User: The target is a polyketide cyclase/dehydrase from Amycolatopsis.

Target sequence: MAKIQRISVHGHTSASPDTVYALLVDREHWPDWSPMGSFRLLDKGDANGLGALGVFSTNGVNSCEEVIALEPGKRFGYSLKKGLPVRDYRAYVDLTPERDGTAIHWHSTFTAKIPGTGWFHRRFLGHFIGRMVESLVARASRGAP

Starting minibinder: MTFEEKIRFLLEKVPGYPDPEEDNPEIGDEMTDDEIVEYLKNNPDARKIFDFYYPFLLQIFEQ

Co-folded model of the target and the binder:
Amino acid sequence: MAKIQRISVHGHTSASPDTVYALLVDREHWPDWSPMGSFRLLDKGDANGLGALGVFSTNGVNSCEEVIALEPGKRFGYSLKKGLPVRDYRAYVDLTPERDGTAIHWHSTFTAKIPGTGWFHRRFLGHFIGRMVESLVARASRGAP
Amino acid sequence: MTFEEKIRFLLEKVPGYPDPEEDNPEIGDEMTDDEIVEYLKNNPDARKIFDFYYPFLLQIFEQ
Repeated sequence: MAKIQRISVHGHTSASPDTVYALLVDREHWPDWSPMGSFRLLDKGDANGLGALGVFSTNGVNSCEEVIALEPGKRFGYSLKKGLPVRDYRAYVDLTPERDGTAIHWHSTFTAKIPGTGWFHRRFLGHFIGRMVESLVARASRGAP
Repeated sequence: MTFEEKIRFLLEKVPGYPDPEEDNPEIGDEMTDDEIVEYLKNNPDARKIFDFYYPFLLQIFEQ
């Protein structure tokens, strides 16, 4: 069984959990505030967007991602279907109210397709998720979408 | 840029990311930059992964 790799990044914003959640569920506009490239919806999922399938195209790299959790003001989750040389990639963004805003916890698990290369994925994906959290904090601090 | 120059550029910009379960590190978690360069030169599968990530991450640093 391949070793499960874990990424865990924390952030804080003065914005409310509902404000942060609204930014997260609006994947079409992630390119406006994050290092993610253009977005295209392939399947809208159910009435609330659960199971929605979309593709981000970032500097020639396409990642196909499915929404797997929608808990308003609490949790946004997605899985990677294609685009990175990893298996079983799942991520969650957990939002916890604090007296002066929201604590953000962006975390993921996956296994490397090629044994012994998990550290390499963690280094680059961990950095990328760090930049995602920094961008989310900066955008959320400017107010609701 | 040569392959080695690309590796060193990314390693300079992207710090190591230790396994959150600190008591089970992989070999690469304990490598120096020089050891990582040598590892990638001698491991074609790891090199393909680097070639995949390089253009993806380059956008973050050249903005």

Reply: Every structure and binding effect here is computed, not measured.

User: Binder D33, in helix 2, only grazes target R123. Does D33->G represent an improvement in predicted binding?

Reply: No, a regression, so the starting design remains the baseline. Glycine makes no steady target contact, and binder D19 and E26 lose their bonds to target K3 and G118, respectively. Added flexibility may unsettle the preceding loop.

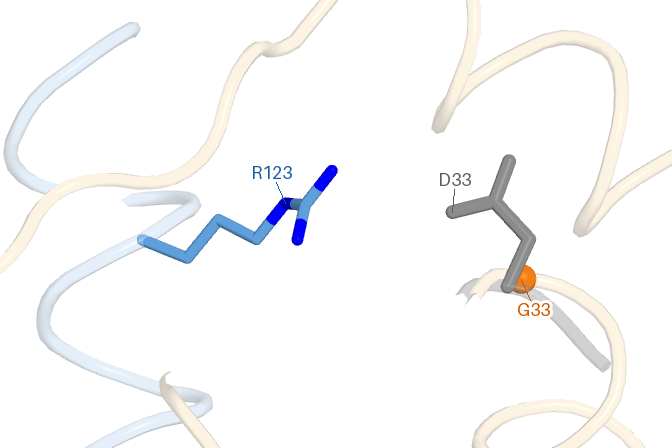
D33->G beside target R123, with the old side chain gray, the new one orange and target residues blue. Only one of the repeated predictions is pictured each time, with dashes for its possible hydrogen bonds; the description keeps to bonds found in a majority of the models.

User: Binder loop residue Y17 lies against target I7, R122 and G126, hydrogen-bonds to the S8 backbone, and bonds to R122 through its own backbone. Is Y17->R a predicted upgrade or downgrade?

Reply: A downgrade. The variant cannot be placed reliably, so its contacts are unknown. A positive charge may be unwelcome beside target R122.

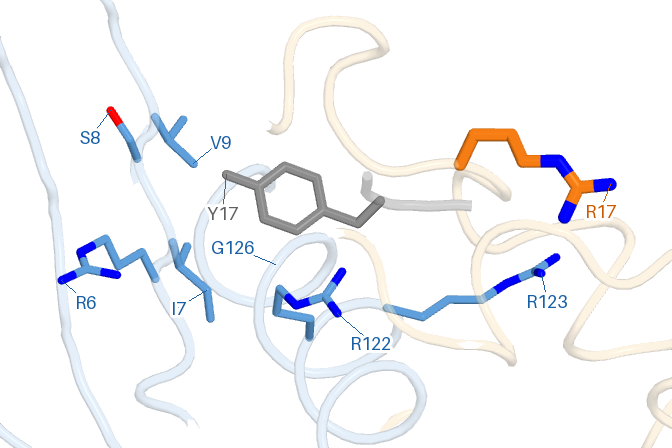
Y17->R laid onto the baseline pose, near target I7, S8, R122 and G126.

User: Binder L10, in helix 1, touches target F124. Does L10->F weaken or strengthen the modelled association?

Reply: It strengthens it greatly, and this variant becomes the baseline. F10 reaches target F120 and R123 as well as F124. The larger ring probably covers this aromatic stretch of helix more fully.

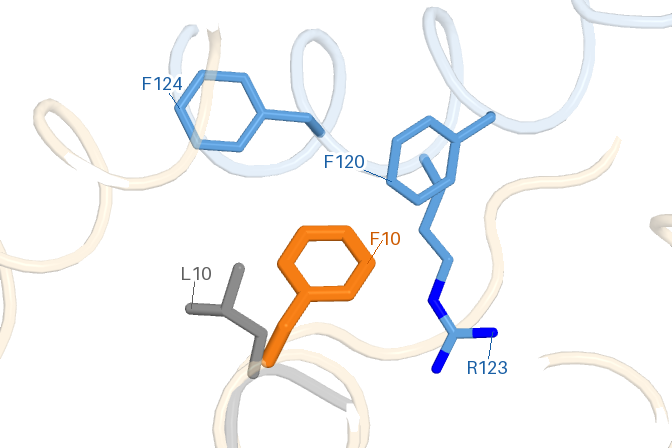
L10->F with target F120, R123 and F124.

User: Binder loop residue P20 rests on target R6. Does P20->E leave predicted binding intact?

Reply: Yes, essentially untouched, and the baseline keeps proline. Glutamate only brushes target R6 and S8, suggesting that close packing here matters little.

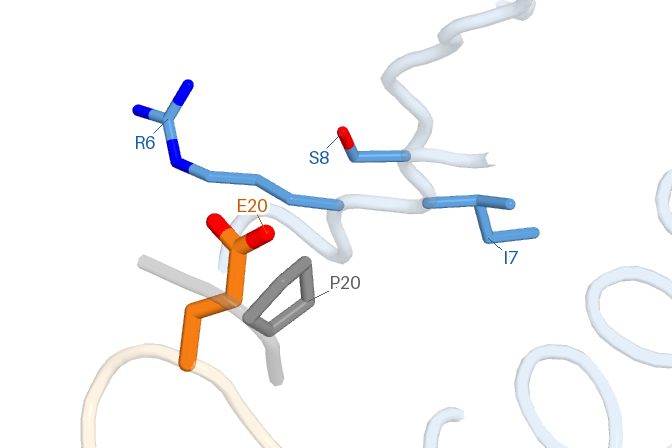
P20->E with target R6, I7 and S8.

User: Does Y17->F, at the binder tyrosine bonded to the target's S8 backbone, disrupt the computed association?

Reply: Yes, it is disrupted. Phenylalanine retains the contacts with target I7, R122 and G126 and adds V9, but the S8 hydrogen bond disappears. The hydroxyl appears to supply something the ring alone cannot.

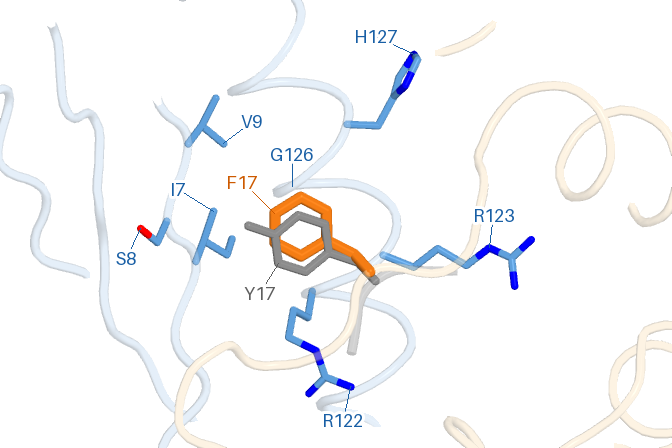
Y17->F with target I7, S8, V9, R122 and G126.

User: Binder loop residue V14 contacts target R123 and H127. In helix 3, D45 meets target I114, and I60 meets F128 and R131. Can you tell me whether V14->A + D45->Y + I60->E improves predicted affinity?

Reply: No, it drops sharply, and no reliable bound structure emerges. Shrinking one hydrophobic contact and putting a charge in another could both hurt, but the three effects cannot be separated.

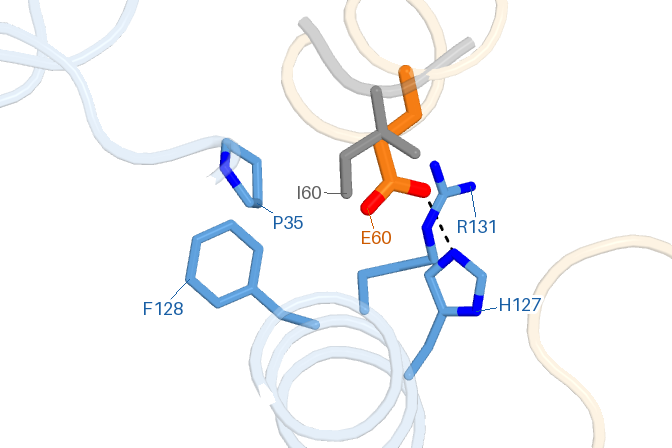
I60->E with target P35, H127, F128 and R131.

User: Binder F10 sits against target F120, R123 and F124, Y17 bonds to S8, and loop residue G28 skims W119. Is F10->D + Y17->N + G28->V a predicted improvement?

Reply: No, a large regression, with the binder's placement uncertain. Replacing two aromatic rings with small polar groups plausibly strips away packing, though no single mutation can be blamed.

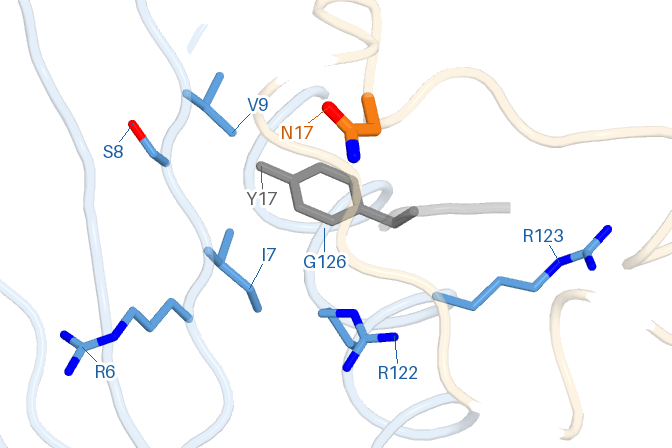
Y17->N laid onto the baseline pose, near target I7, S8, R122 and G126.

User: Binder loop residue G16 scarcely reaches target R123. For modelled binding, is G16->P an upgrade or a downgrade?

Reply: An upgrade, and it joins the baseline. Proline settles against target R123, while binder F56 gains contact with target F128, and Q59 with P35. Its ring probably adds surface and stiffens the loop next to binder Y17.

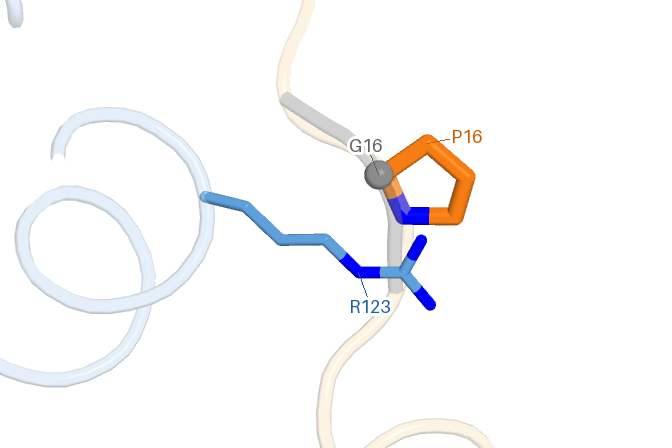
G16->P beside target R123.

User: With binder P16 now against target R123, does P16->W weaken or strengthen the predicted association?

Reply: It weakens it greatly. Despite its size, tryptophan hardly meets target R122 and R123, and binder F10 loses its R123 contact. New contacts elsewhere apparently cannot replace proline's compact fit and backbone restraint.

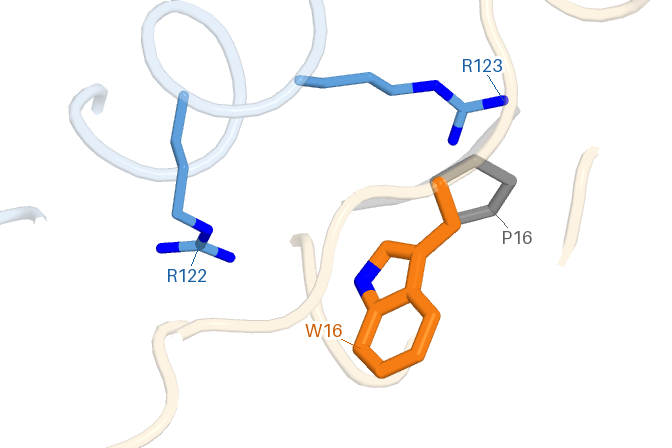
P16->W with target R122 and R123.

User: Binder L40, in helix 2, touches target F120. In helix 3, F56 contacts target T58, V61, F124 and F128, while E62 has no steady partner. Does L40->I + F56->L + E62->K leave computed binding intact?

Reply: Yes, and it improves it, so all three enter the baseline. I40 keeps target F120, L56 keeps its neighbours except F128, and K62 lightly touches N59. Binder M31 also picks up target W119, and Q63 picks up P35. The helices may sit more comfortably, but no one mutation can take the credit.

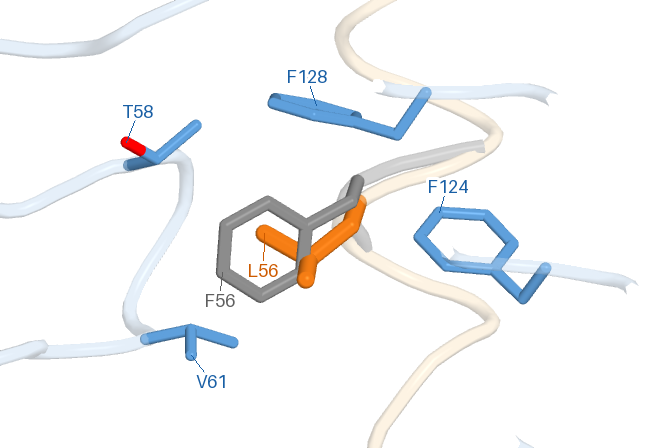
F56->L with target T58, V61, F124 and F128.

User: Binder I40 leans on target F120. Does I40->Y disrupt the modelled association?

Reply: Yes, severely. Tyrosine reaches both W119 and F120 on the target, but binder M31 and Y39 lose hold of W119. The bulky ring probably crowds out its neighbours.

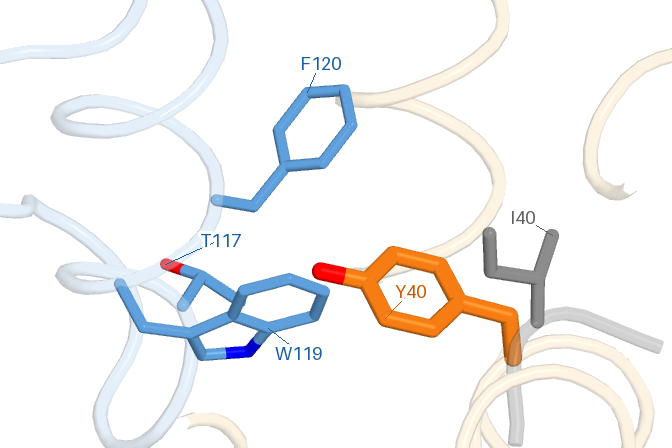
I40->Y with target T117, W119 and F120.

User: Binder Y17 still spans target I7, S8, R122 and G126. Can you tell me whether Y17->I improves expected affinity?

Reply: No, it drops. Isoleucine keeps the backbone bond to target R122 and lies against R122 and R123, but gives up I7, S8 and G126. A short side chain without a hydroxyl seems unable to bridge the target's helix and strand.

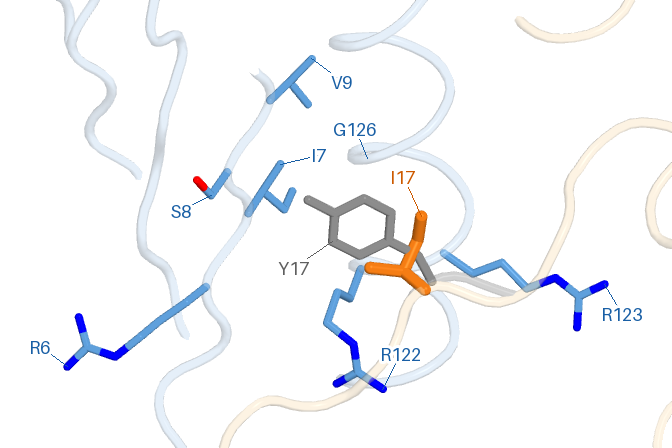
Y17->I with target I7, S8, R122, R123 and G126.

User: Binder Q59, in helix 3, contacts target T58. Does Q59->G improve predicted binding?

Reply: No, it is neither better nor worse, and glutamine stays. Glycine makes only marginal contact with target T58 and N59, so the glutamine side chain probably contributes little.

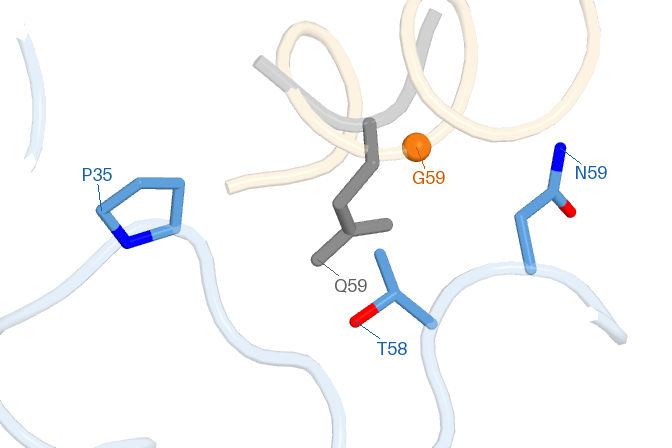
Q59->G with target P35, T58 and N59.

User: Binder F52, also in helix 3, covers target V61, G83, L84 and P85. Is F52->I a computed upgrade or downgrade?

Reply: An upgrade, carried into the baseline. Isoleucine itself touches only target P85, but binder Y53 gains target L84, and P55 gains V61. The smaller hydrophobic group may let neighbouring residues settle closer.

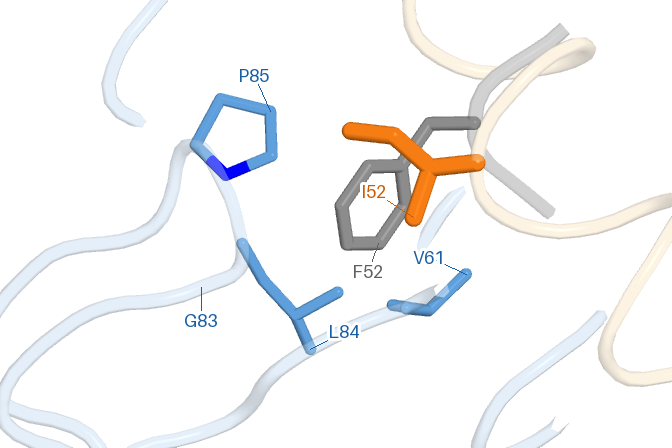
F52->I with target V61, G83, L84 and P85.

User: Binder L11, in helix 1, bonds through its backbone to target R123, loop residue P25 grazes K3, and I52 meets P85. Does L11->G + P25->V + I52->P weaken or strengthen the predicted association?

Reply: It weakens it greatly. G11 keeps the bond, V25 has no lasting contact, and P52 shifts to target L84. Glycine and proline both tend to destabilize helices, a plausible cause, although the individual effects are unresolved.

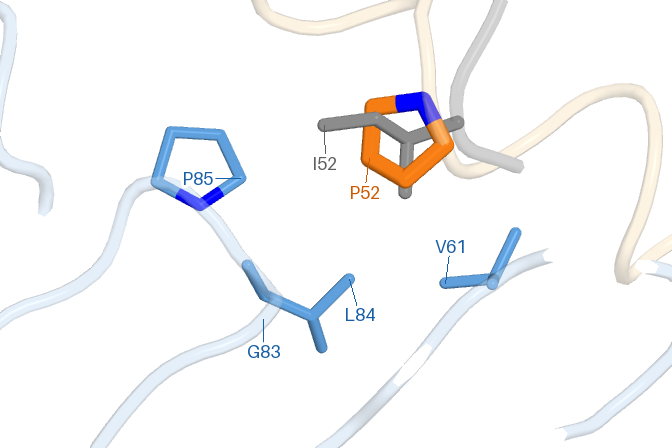
I52->P with target V61, G83, L84 and P85.

User: Binder Y53, in helix 3, nestles among target L84, H121, F124 and L125 and hydrogen-bonds to H121. Does Y53->D leave modelled binding intact?

Reply: No, it impairs it. Aspartate still bonds to target H121 and touches F124, but loses L84 and L125. This largely hydrophobic site probably suits a ring better than a short, charged group.

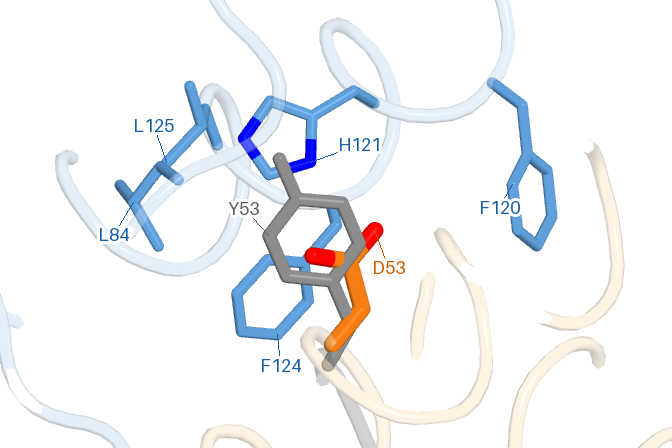
Y53->D with target L84, H121, F124 and L125.

User: Binder L11 holds target R123 by a backbone hydrogen bond. Does L11->V disrupt the predicted association?

Reply: No, it is about the same, and leucine stays. Valine makes the same bond, as one would expect of a contact that does not use the side chain.

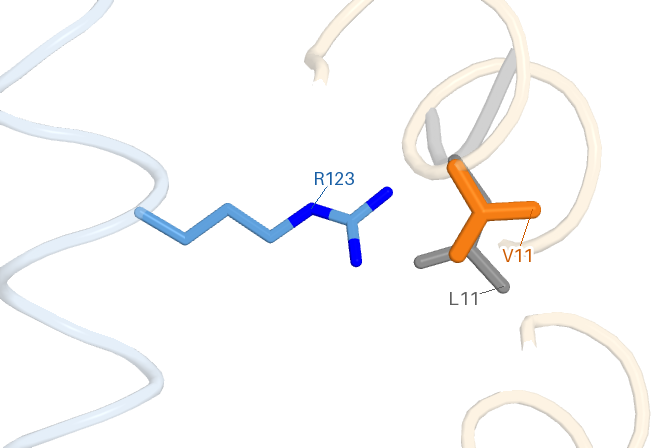
L11->V beside target R123.

User: The binder's C-terminal Q63 touches target P35. Can you tell me whether Q63->Y improves computed affinity?

Reply: No, it holds steady, so the baseline is unchanged. Tyrosine adds target S34 and S135 alongside P35, while binder K62 loses a hydrogen bond to target N59. The gain and loss may cancel.

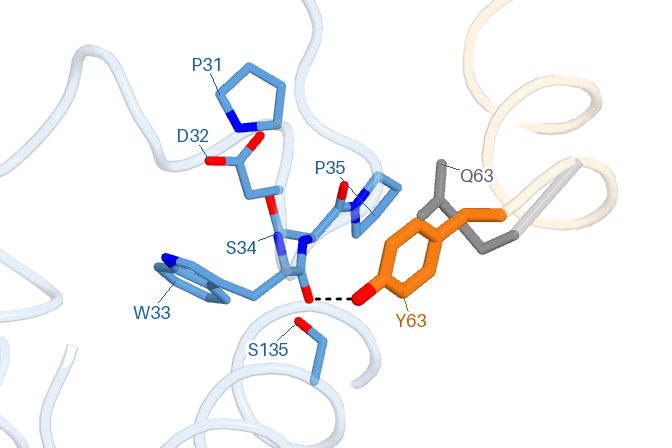
Q63->Y with target S34, P35 and S135.

User: Which design ranks best overall, and what does this target want from a binder?

Reply: The best carries L10->F + G16->P + L40->I + F52->I + F56->L + E62->K. It is predicted to bind far better than the start, with a confidently modelled interface.

Its sequence: MTFEEKIRFFLEKVPPYPDPEEDNPEIGDEMTDDEIVEYIKNNPDARKIFDIYYPLLLQIFKQ

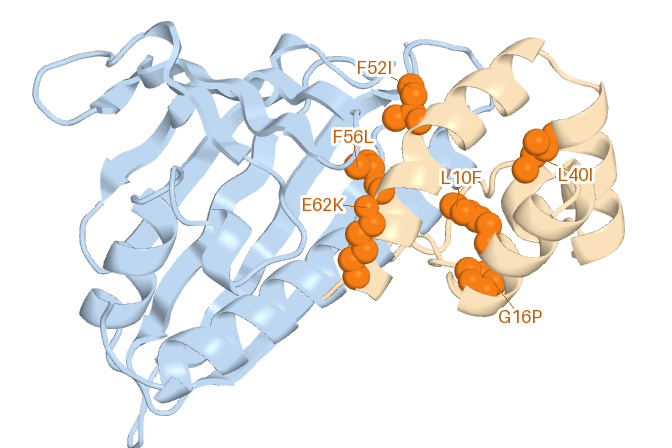
The whole final complex, with the target pale blue, the binder pale orange and side chains that differ from the start as orange spheres.

The predictions favor hydrophobic cover for the target helix bearing W119, F120 and F124, with phenylalanine at binder position 10, tyrosine at 53 and a compact aliphatic residue at 40. In the binder loop, they favor proline at 16 against target R123, and tyrosine at 17 for both its ring and its hydrogen bond to target S8. In helix 3, isoleucine is preferred to phenylalanine at 52, while L56 and K62, like I40, are supported only as a group.

The acidic binder residues D19, E21 and D29 pair with target K3, R6 and R122 in the model, though no variant tests them directly. Binder positions 11, 20, 59 and 63 tolerate the single mutations tried.

The predictions argue against bulky rings at 16 or 40, replacing the tyrosine at 17 or 53, and glycine at 33. Less certainly, they also disfavor helix breakers at 11 and 52 and acidic side chains at 10 and 60.